The surface this binder covers is built mostly from the target's own helices. Near its start are Asp2, Leu5, Leu8 and Gly9, followed by a loop with Arg11 and Ala12. Next come Arg38, Leu42 and Leu44, and further along lie two acids, Glu52 and Glu53, and the basic Arg60. It is a greasy patch with charges around it. The target is the regulatory protein RecX from Eubacteriales, possibly one domain of it, and the binder is an 83-residue minibinder.

Target sequence: MDAALGYLGYRARTVREVERYLDEKQYGEYEIMQVIDRLAELGLVNDTAFAEEFVASRLRTKPVSRRHLREQLYAHELPREVIDEALSTITDETERANALEVAKKYAEQFASLPREEREQRVTKRVLARGFSYETVKNAMAELSLTASAEDGDAEETEIW

Starting binder sequence: PTEEELIQRAALRVGFNKLANEFLRARAAGEDPYSPEVRAMARELLELGPDVPLDEIIRMGEASHSPDELRAMRPLLEEVARE

Modelled complex:
């Protein structure tokens, strides 16, 4: 119990993360189950809340693609159903809007650069957030920064 | 530290993250982040640790929130603490 409480005092953890931590501390499986049940009763571990807060925080501060969010949530060892539910509010339209928001932010940040260099840097930054090439291309076209370069210039496209 | 103190620390972190998520969501949406619901959450949070300094409670959010986000929340907690 005390080891798990100390582990939770630093940051939010998933059920499986707490179980693994206690297993590494050589607690027995029955003891771990009892600790998890007690922590859930106290509201100190909750996978649904973890996933919802994780997604909200990432999209608020540094938007990334739905695919990147899924990978990040999976790394926390959440059940697939919990991950799917947390991501269910991110439609394709929301994903495109997030990519556009990221592109606008970088376009403003690089506003002093020549158009070609600005376009290249913005594209690289948005791709790095895990958005698909098509999504990034459409976002750049909507900003009126790079409509011609994205459609016909495959030799200038790099995978980041 | 006692088990009771460990429970309090974990509960404060959970409560702070819950408060922060709603406060920051409202702010990002252009809504009033000082809603009655947010203030009630802040009161509940402070009641969990009446002897815990505000600086320590806010520090519990460092793992999940940026310095700018934490700075934005301090006035809310100070206002509610004065009640």
């Amino acid at each position: 119990m005390d080891a798990a409480l100390g582990y939770l005092g630093y940051r939010a953890r998933t059920v499986r993360e707490v179980e693994r931590y206690l297993d590494e501390k050589q607690y027995g499986e029955y003891e771990i189950m009892q600790v998890i049940d007690r922590l859930a009763e106290l509201g100190l571990v909750n996978d649904t809340a973890f996933a919802e807060e994780f997604v909200a925080s990432r999209l608020r501060t540094k938007p990334v693609s739905r695919r990147h969010l899924r990978e990040q949530l999976y790394a926390h060892e959440l059940p697939r159903e919990v991950i799917d539910e947390a991501l269910s509010t991110i439609t394709d339209e929301t994903e495109r809007a997030n990519a556009l928001e990221v592109a606008k932010k970088y376009a403003e940040q690089f506003a002093s650069l020549p158009r070609e260099e600005r376009e290249q840097r913005v594209t690289k930054r948005v791709l790095a957030r895990g958005f698909s090439y098509e999504t990034v291309k459409n976002a750049m076209a909507e900003l009126s920064l790079t409509a011609s370069a994205e459609d016909g210039d495959a030799e200038e496209t790099e995978i980041w | 530290p006692t088990e009771e103190e460990l429970i309090q620390r974990a509960a404060l972190r959970v409560g702070f993250n819950k408060l922060a998520n709603e406060f920051l969501r409202a702010r990002a949406a252009g809504e009033d982040p000082y809603s009655p619901e947010v203030r009630a959450m802040a009161r509940e949070l402070l009641e969990l640790g009446p002897d815990v300094p505000l600086d320590e409670i806010i520090r519990m959010g460092e793992a999940s929130h940026s310095p700018d986000e934490l700075r934005a929340m301090r006035p809310l907690l100070e206002e509610v603490a004065r009640e």

The binder's first helix makes most of the contacts, and Glu69 on its fourth helix adds another. Nothing here has been tested in a laboratory: the structures and every effect on binding are a model's predictions. Each mutant is built from the best design so far, and replaces it only if it is predicted to bind better.

Q: What happens with Leu6Arg/Asn21Thr? Both positions are on the binder's first helix. Leu6 lies against the target's Asp2 and Leu5, and Asn21 against its Glu53.

A: The mutant is a poorer predicted binder, so neither substitution is kept. Thr21 still touches Glu53, while Arg6 keeps Leu5 but loses Asp2. A likely reason is that a charged side chain suits greasy Leu5 less well than leucine does, though the pair was not separated.

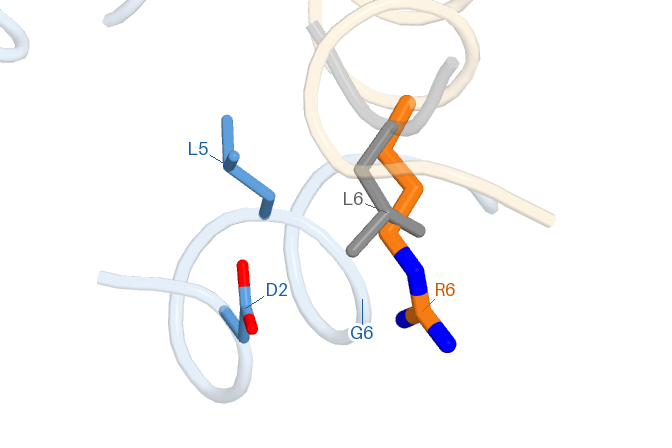
Leu6Arg beside the target's Asp2 and Leu5, with the old side chain in gray, the new one in orange and the target's residues in blue. Here and below, any dashes link polar atoms that lie close in one sampled model; some don't hold up in repeat predictions, and the text doesn't count them.

Q: What does Lys18Arg/Asn21His do? Lys18, on the first helix, only grazes the target's Glu53, which Asn21 also touches.

A: This mutant is predicted to strengthen binding, and both substitutions are carried forward. Arg18 now forms salt bridges with Glu52 and Glu53, while His21 contacts both acids and hydrogen-bonds to Glu52. Placing a positive charge and a polar ring against two acids probably helps, but the shares of the two are unknown.

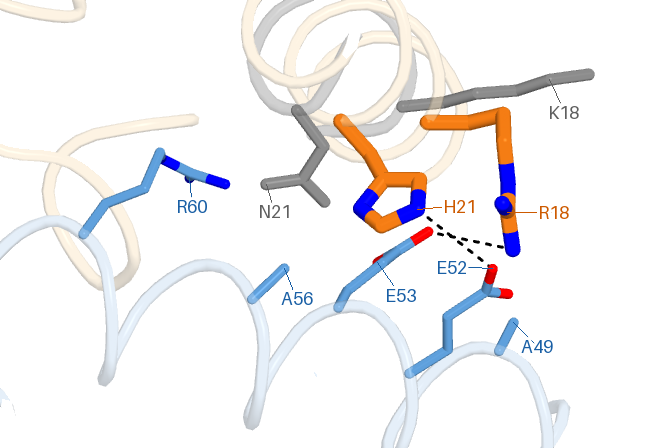
Lys18Arg and Asn21His near the target's Glu52 and Glu53.

Q: Can a tyrosine replace the arginine in Arg13Tyr? In the middle of the first helix, Arg13 hydrogen-bonds to the backbone of the target's Leu8 and lies against Arg11 and Ala12.

A: Predicted affinity is much lower, and Arg13 stays. Tyr13 touches Tyr10, Arg11 and Ala12 and hydrogen-bonds to the backbone of Ala12, so it is hardly short of contacts. What it lacks is the hydrogen bond to Leu8, which may be the costly loss.

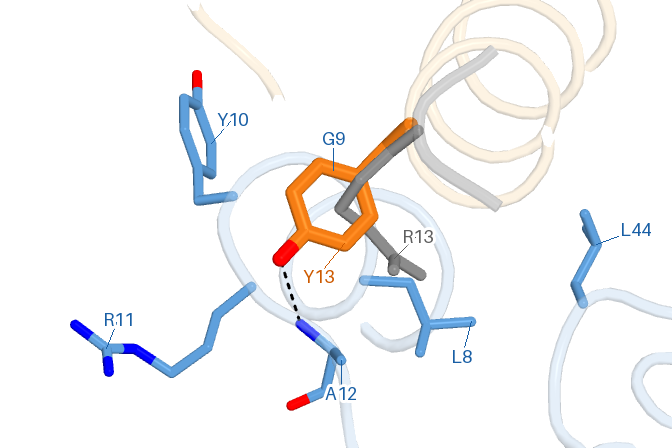
Arg13Tyr beside the target's Leu8, Tyr10, Arg11 and Ala12.

Q: How does Ala28Asp/Ser66Thr fare? Ala28, late in the first helix, has no steady contact with the target, and Ser66, in a loop, makes only slight contact with Thr61.

A: It is a better predicted binder, and both substitutions join the best design so far. Asp28 comes within loose reach of Arg60, its opposite in charge, and Thr66 touches Thr61 as lightly as serine did. The binder's Ala63 also now rests against Arg11. These changes are small, so they explain the gain only in part, and neither substitution can claim it alone.

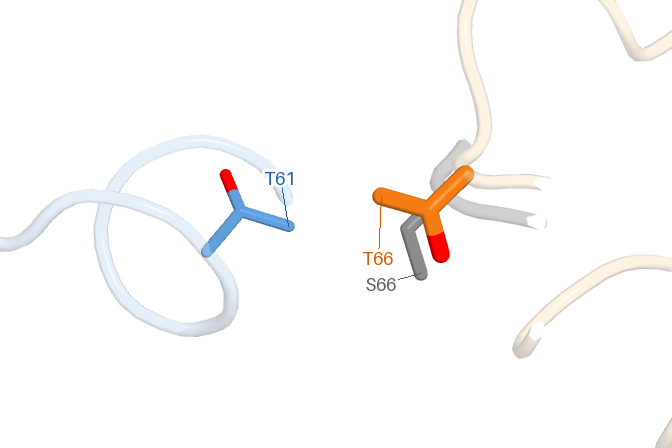
Ser66Thr near the target's Thr61.

Q: Do larger aromatic rings suit the end of the first helix, as in His21Phe/Leu24Trp? His21 touches the target's Glu52 and Glu53, and Leu24 lies along Arg60.

A: The pair is predicted to be tolerated, with no real change, so the best design so far stands. Phe21 adds contact with Ala56 and Trp24 still covers Arg60, but Ala63 loses its contact with Arg11. Extra ring surface may be offsetting the loss of histidine's polarity beside the acids.

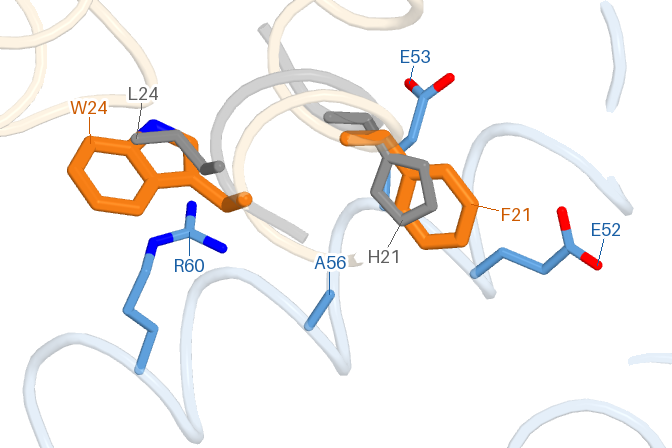
His21Phe and Leu24Trp beside the target's Glu52, Glu53 and Arg60.

Q: What if the neutral Asn17 becomes acidic, as Asn17Asp? This first-helix residue brushes the target's Ala12 and Glu53.

A: The result is a predicted gain, and Asp17 is carried forward. The contacts do not explain it: Asp17 sits near Glu53, which has the same charge and should if anything repel it. Ala10 also picks up contact with Leu8, but that is a modest change.

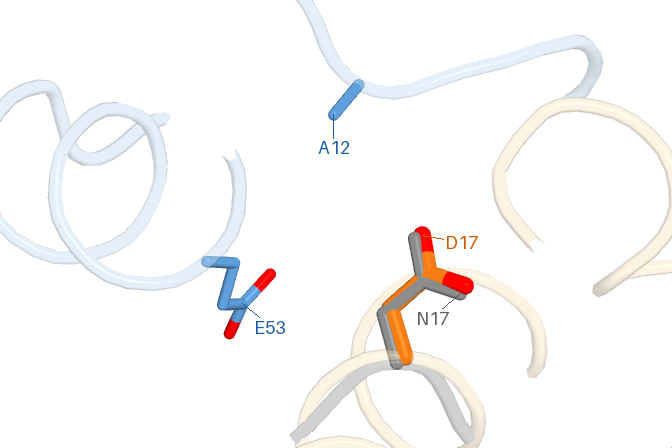
Asn17Asp near the target's Ala12 and Glu53.

Q: Does the length of the acid matter in Glu3Asp? Near the start of the first helix, Glu3 forms a salt bridge with the target's Arg38, despite having the like-charged Asp2 nearby.

A: The substitution is predicted to weaken binding, and Glu3 is retained. Asp3 remains close to Asp2 but no longer pairs with Arg38. Aspartate is shorter, so it probably keeps the repulsion and gives up the attraction.

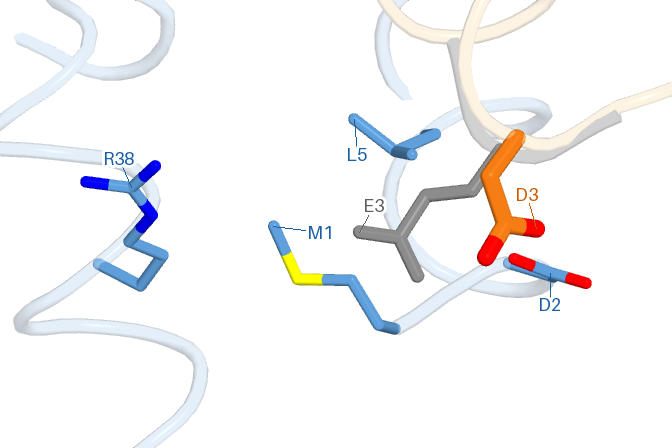
Glu3Asp near the target's Asp2 and Arg38.

Q: Can greasy bulk be shifted along the helix with Leu6Val/Ala10Leu? Leu6 touches the target's Asp2 and Leu5, and Ala10 sits against Leu8 and Leu44.

A: This mutant is predicted to be severely damaging, and it is dropped. The model does not settle on a reliable placement for the binder, so there are no new contacts to interpret. The fault could lie with the smaller valine, the larger leucine or both.

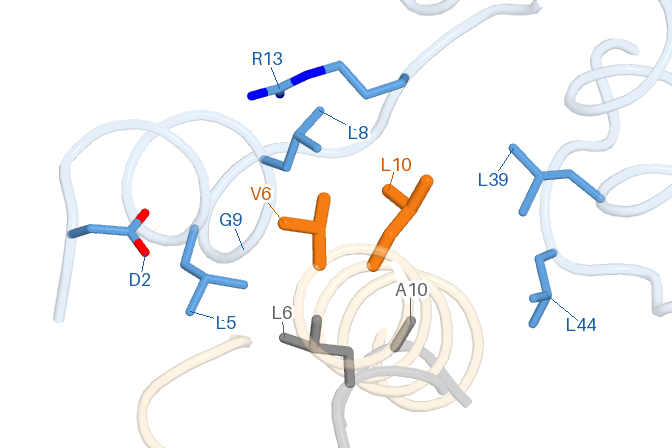
Leu6Val and Ala10Leu near the target's Asp2, Leu5, Leu8 and Leu44.

Q: How does Ala10Leu behave alongside Arg18Lys? Ala10 touches the target's Leu8 and Leu44, and Arg18 holds salt bridges with Glu52 and Glu53.

A: Predicted affinity falls far below that of the best design so far, which remains unchanged. Leu10 gains contact with Leu5, but Lys18 only skims Glu53, and Glu3 loses its salt bridge with Arg38. Lost charge pairing is a plausible cause, although the added bulk at position 10 may share the blame.

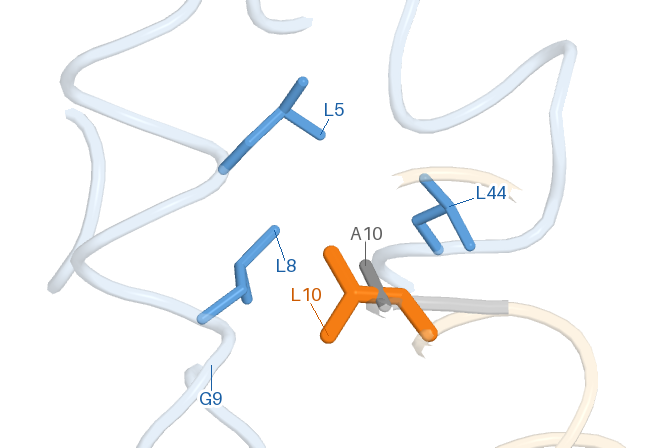
Ala10Leu beside the target's Leu5, Leu8 and Leu44.

Q: What does a long, charged side chain do in Ala11Arg? Ala11, on the first helix, just reaches the target's Leu44.

A: The substitution makes no clear difference to predicted binding and is not adopted. Arg11 of the binder lies more fully against Leu44, and Ile7 gains Leu42, while Ala10 loses Leu8. These small gains and losses may simply cancel.

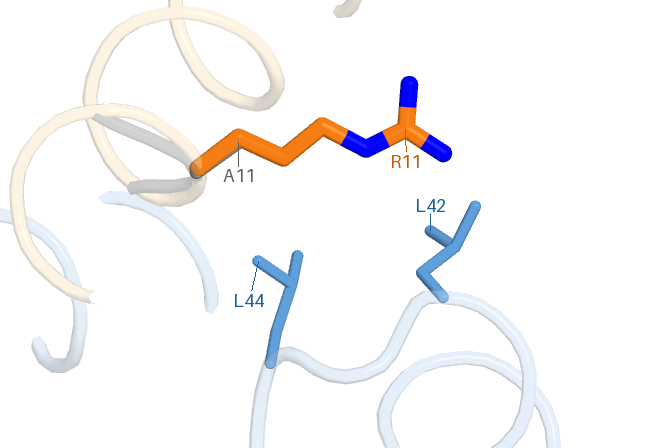
Ala11Arg near the target's Leu42 and Leu44.

Q: Does Arg9Lys, a swap of one basic residue for another, change anything? Arg9 is on the first helix but has no steady contact with the target.

A: Predicted binding is about level, and Arg9 stays. Lys9 comes only faintly near Gly9, and Arg13 loses its contact with that same glycine. With the charge preserved and little contact at stake, a small effect is unsurprising.

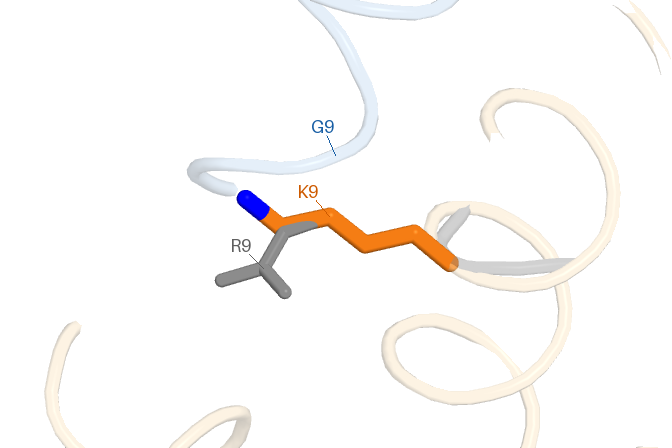
Arg9Lys near the target's Gly9.

Q: What happens when Asp17 becomes a histidine, as Asp17His? Asp17 lies close to the target's Glu53, a residue of like charge.

A: The mutant is a far poorer predicted binder, and Asp17 is kept. His17 relieves the like-charge contact and brushes Glu53, yet Arg18 loses its salt bridges with both Glu52 and Glu53. That loss next door is the likelier reason for the drop.

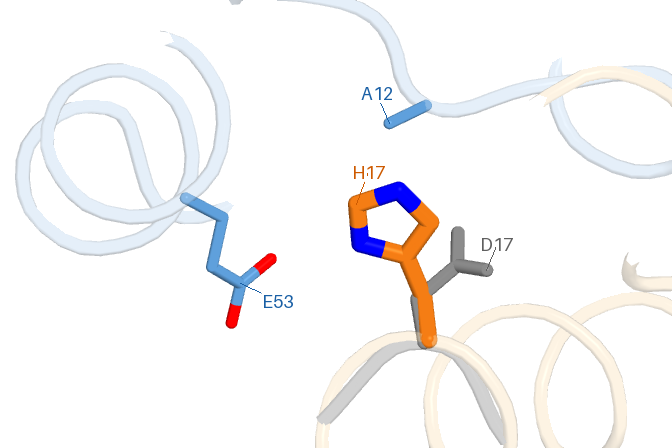
Asp17His near the target's Ala12 and Glu53.

Q: Can a large aromatic ring stand in for an acid in Glu69Trp? On the fourth helix, Glu69 lies against the target's Arg60 and forms a salt bridge with it.

A: It is predicted to be highly damaging, and Glu69 remains. Trp69 finds no steady contact. Asp28 does pair with Arg60 instead, but Arg18 loses both its salt bridges. Tryptophan has no negative charge to offer Arg60, which probably contributes.

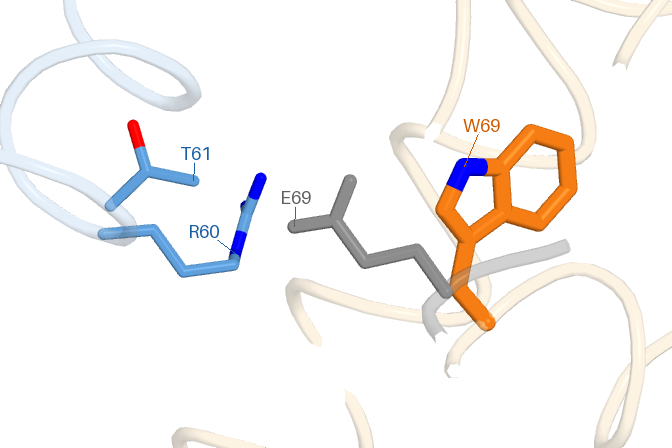
Glu69Trp near the target's Arg60 and Thr61.

Q: Would a longer acid do more in Asp28Glu? Asp28 sits at the edge of the target's Arg60, making slight contact.

A: Predicted affinity is essentially unchanged, so Asp28 stays. Glu28 meets Arg60 just as lightly. The charge is the same, and the extra length seems to bring no firmer contact.

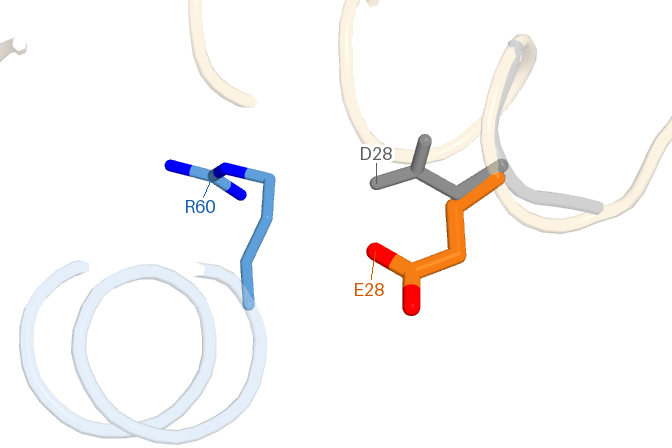
Asp28Glu near the target's Arg60.

Q: How does an acid fare in Leu6Glu? Leu6 rests on the target's Asp2 and Leu5.

A: It is predicted to weaken binding, and Leu6 is retained. Glu6 still touches Leu5 but now sits near Asp2, which carries the same charge, and Ala10 loses Leu8. Both the repulsion and the poorer match to Leu5 could count against it.

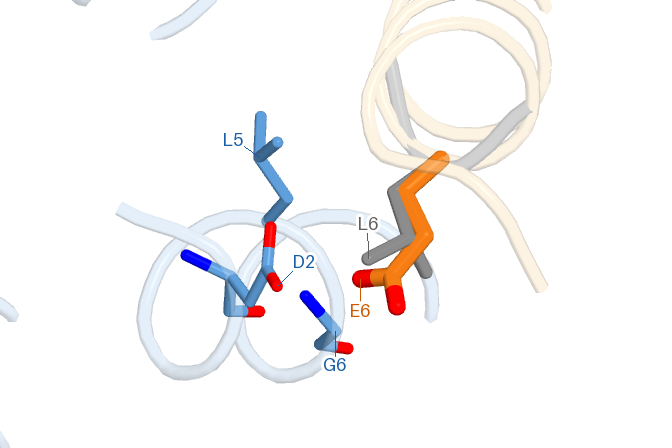
Leu6Glu beside the target's Asp2 and Leu5.

Q: Is a smaller greasy residue enough in Leu24Val? Leu24 covers part of the target's Arg60.

A: Val24 gives a predicted loss, and Leu24 stays. It still touches Arg60, while Ala10 loses Leu8. That second change also appeared in the Ala11Arg mutant, which held level, so valine's smaller size is the more likely reason.

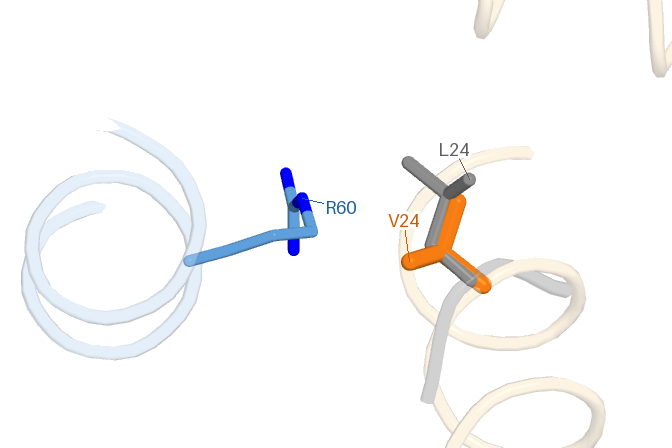
Leu24Val beside the target's Arg60.

Q: Does Arg13Tyr behave differently in the best design so far, which now carries Asp17, Arg18, His21, Asp28 and Thr66? Here Arg13 also touches the target's Gly9, along with Arg11 and Ala12, and keeps its hydrogen bond to the backbone of Leu8.

A: Predicted binding again drops steeply, and Arg13 is kept. This time the model gives no dependable placement, so the contacts cannot say why. The loss of arginine's hydrogen bond remains a reasonable suspect.

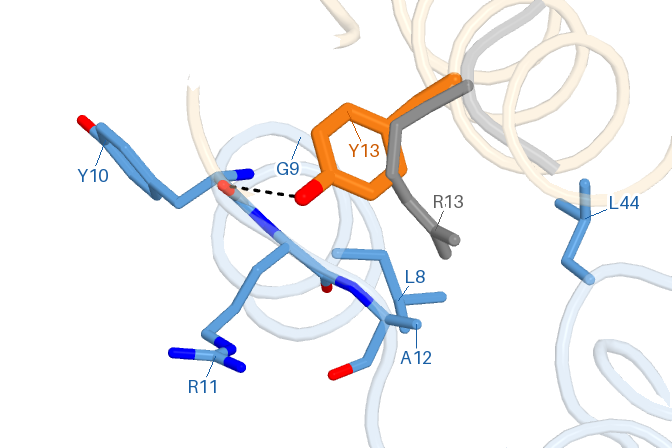
Arg13Tyr beside the target's Leu8, Gly9, Arg11 and Ala12.

The overall best is therefore the starting design with Asn17Asp, Lys18Arg, Asn21His, Ala28Asp and Ser66Thr. It is predicted to bind far better than the start, and the model is confident of its interface.

Final binder sequence: PTEEELIQRAALRVGFDRLAHEFLRARDAGEDPYSPEVRAMARELLELGPDVPLDEIIRMGEASHTPDELRAMRPLLEEVARE

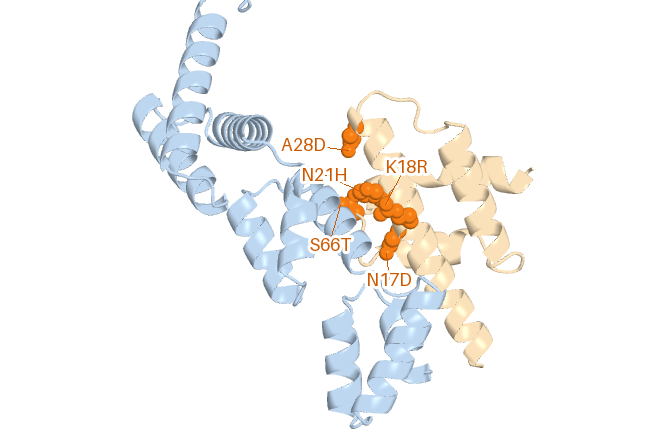
The whole final complex, with the target in pale blue, the binder in pale orange and the side chains that differ from the start as orange spheres.

What does this target want from a binder? The predictions favor a first helix that is greasy where it meets the leucines and charged where it meets charges. Position 6 needs a greasy side chain against Leu5: glutamate was predicted to be worse, as was arginine in a paired mutant. Position 10 seems best left small, though leucine was only tried there alongside other substitutions.

Position 3 favors glutamate, long enough to reach Arg38. Position 13 favors arginine, since tyrosine was predicted to be much worse both times. Position 18 appears to want arginine facing Glu52 and Glu53, though lysine was never compared on its own. Position 17 favors aspartate over asparagine and, by a wide margin, over histidine, for reasons the contacts leave partly open.

Around Arg60, the predictions favor glutamate at position 69 and a side chain at position 24 larger than valine. Position 21 looks more forgiving, as do positions 9, 11 and 28 for the swaps tried. The main things to avoid are charge against Leu5, a shortened acid opposite Arg38, and any change that disturbs the salt bridges to Glu52 and Glu53.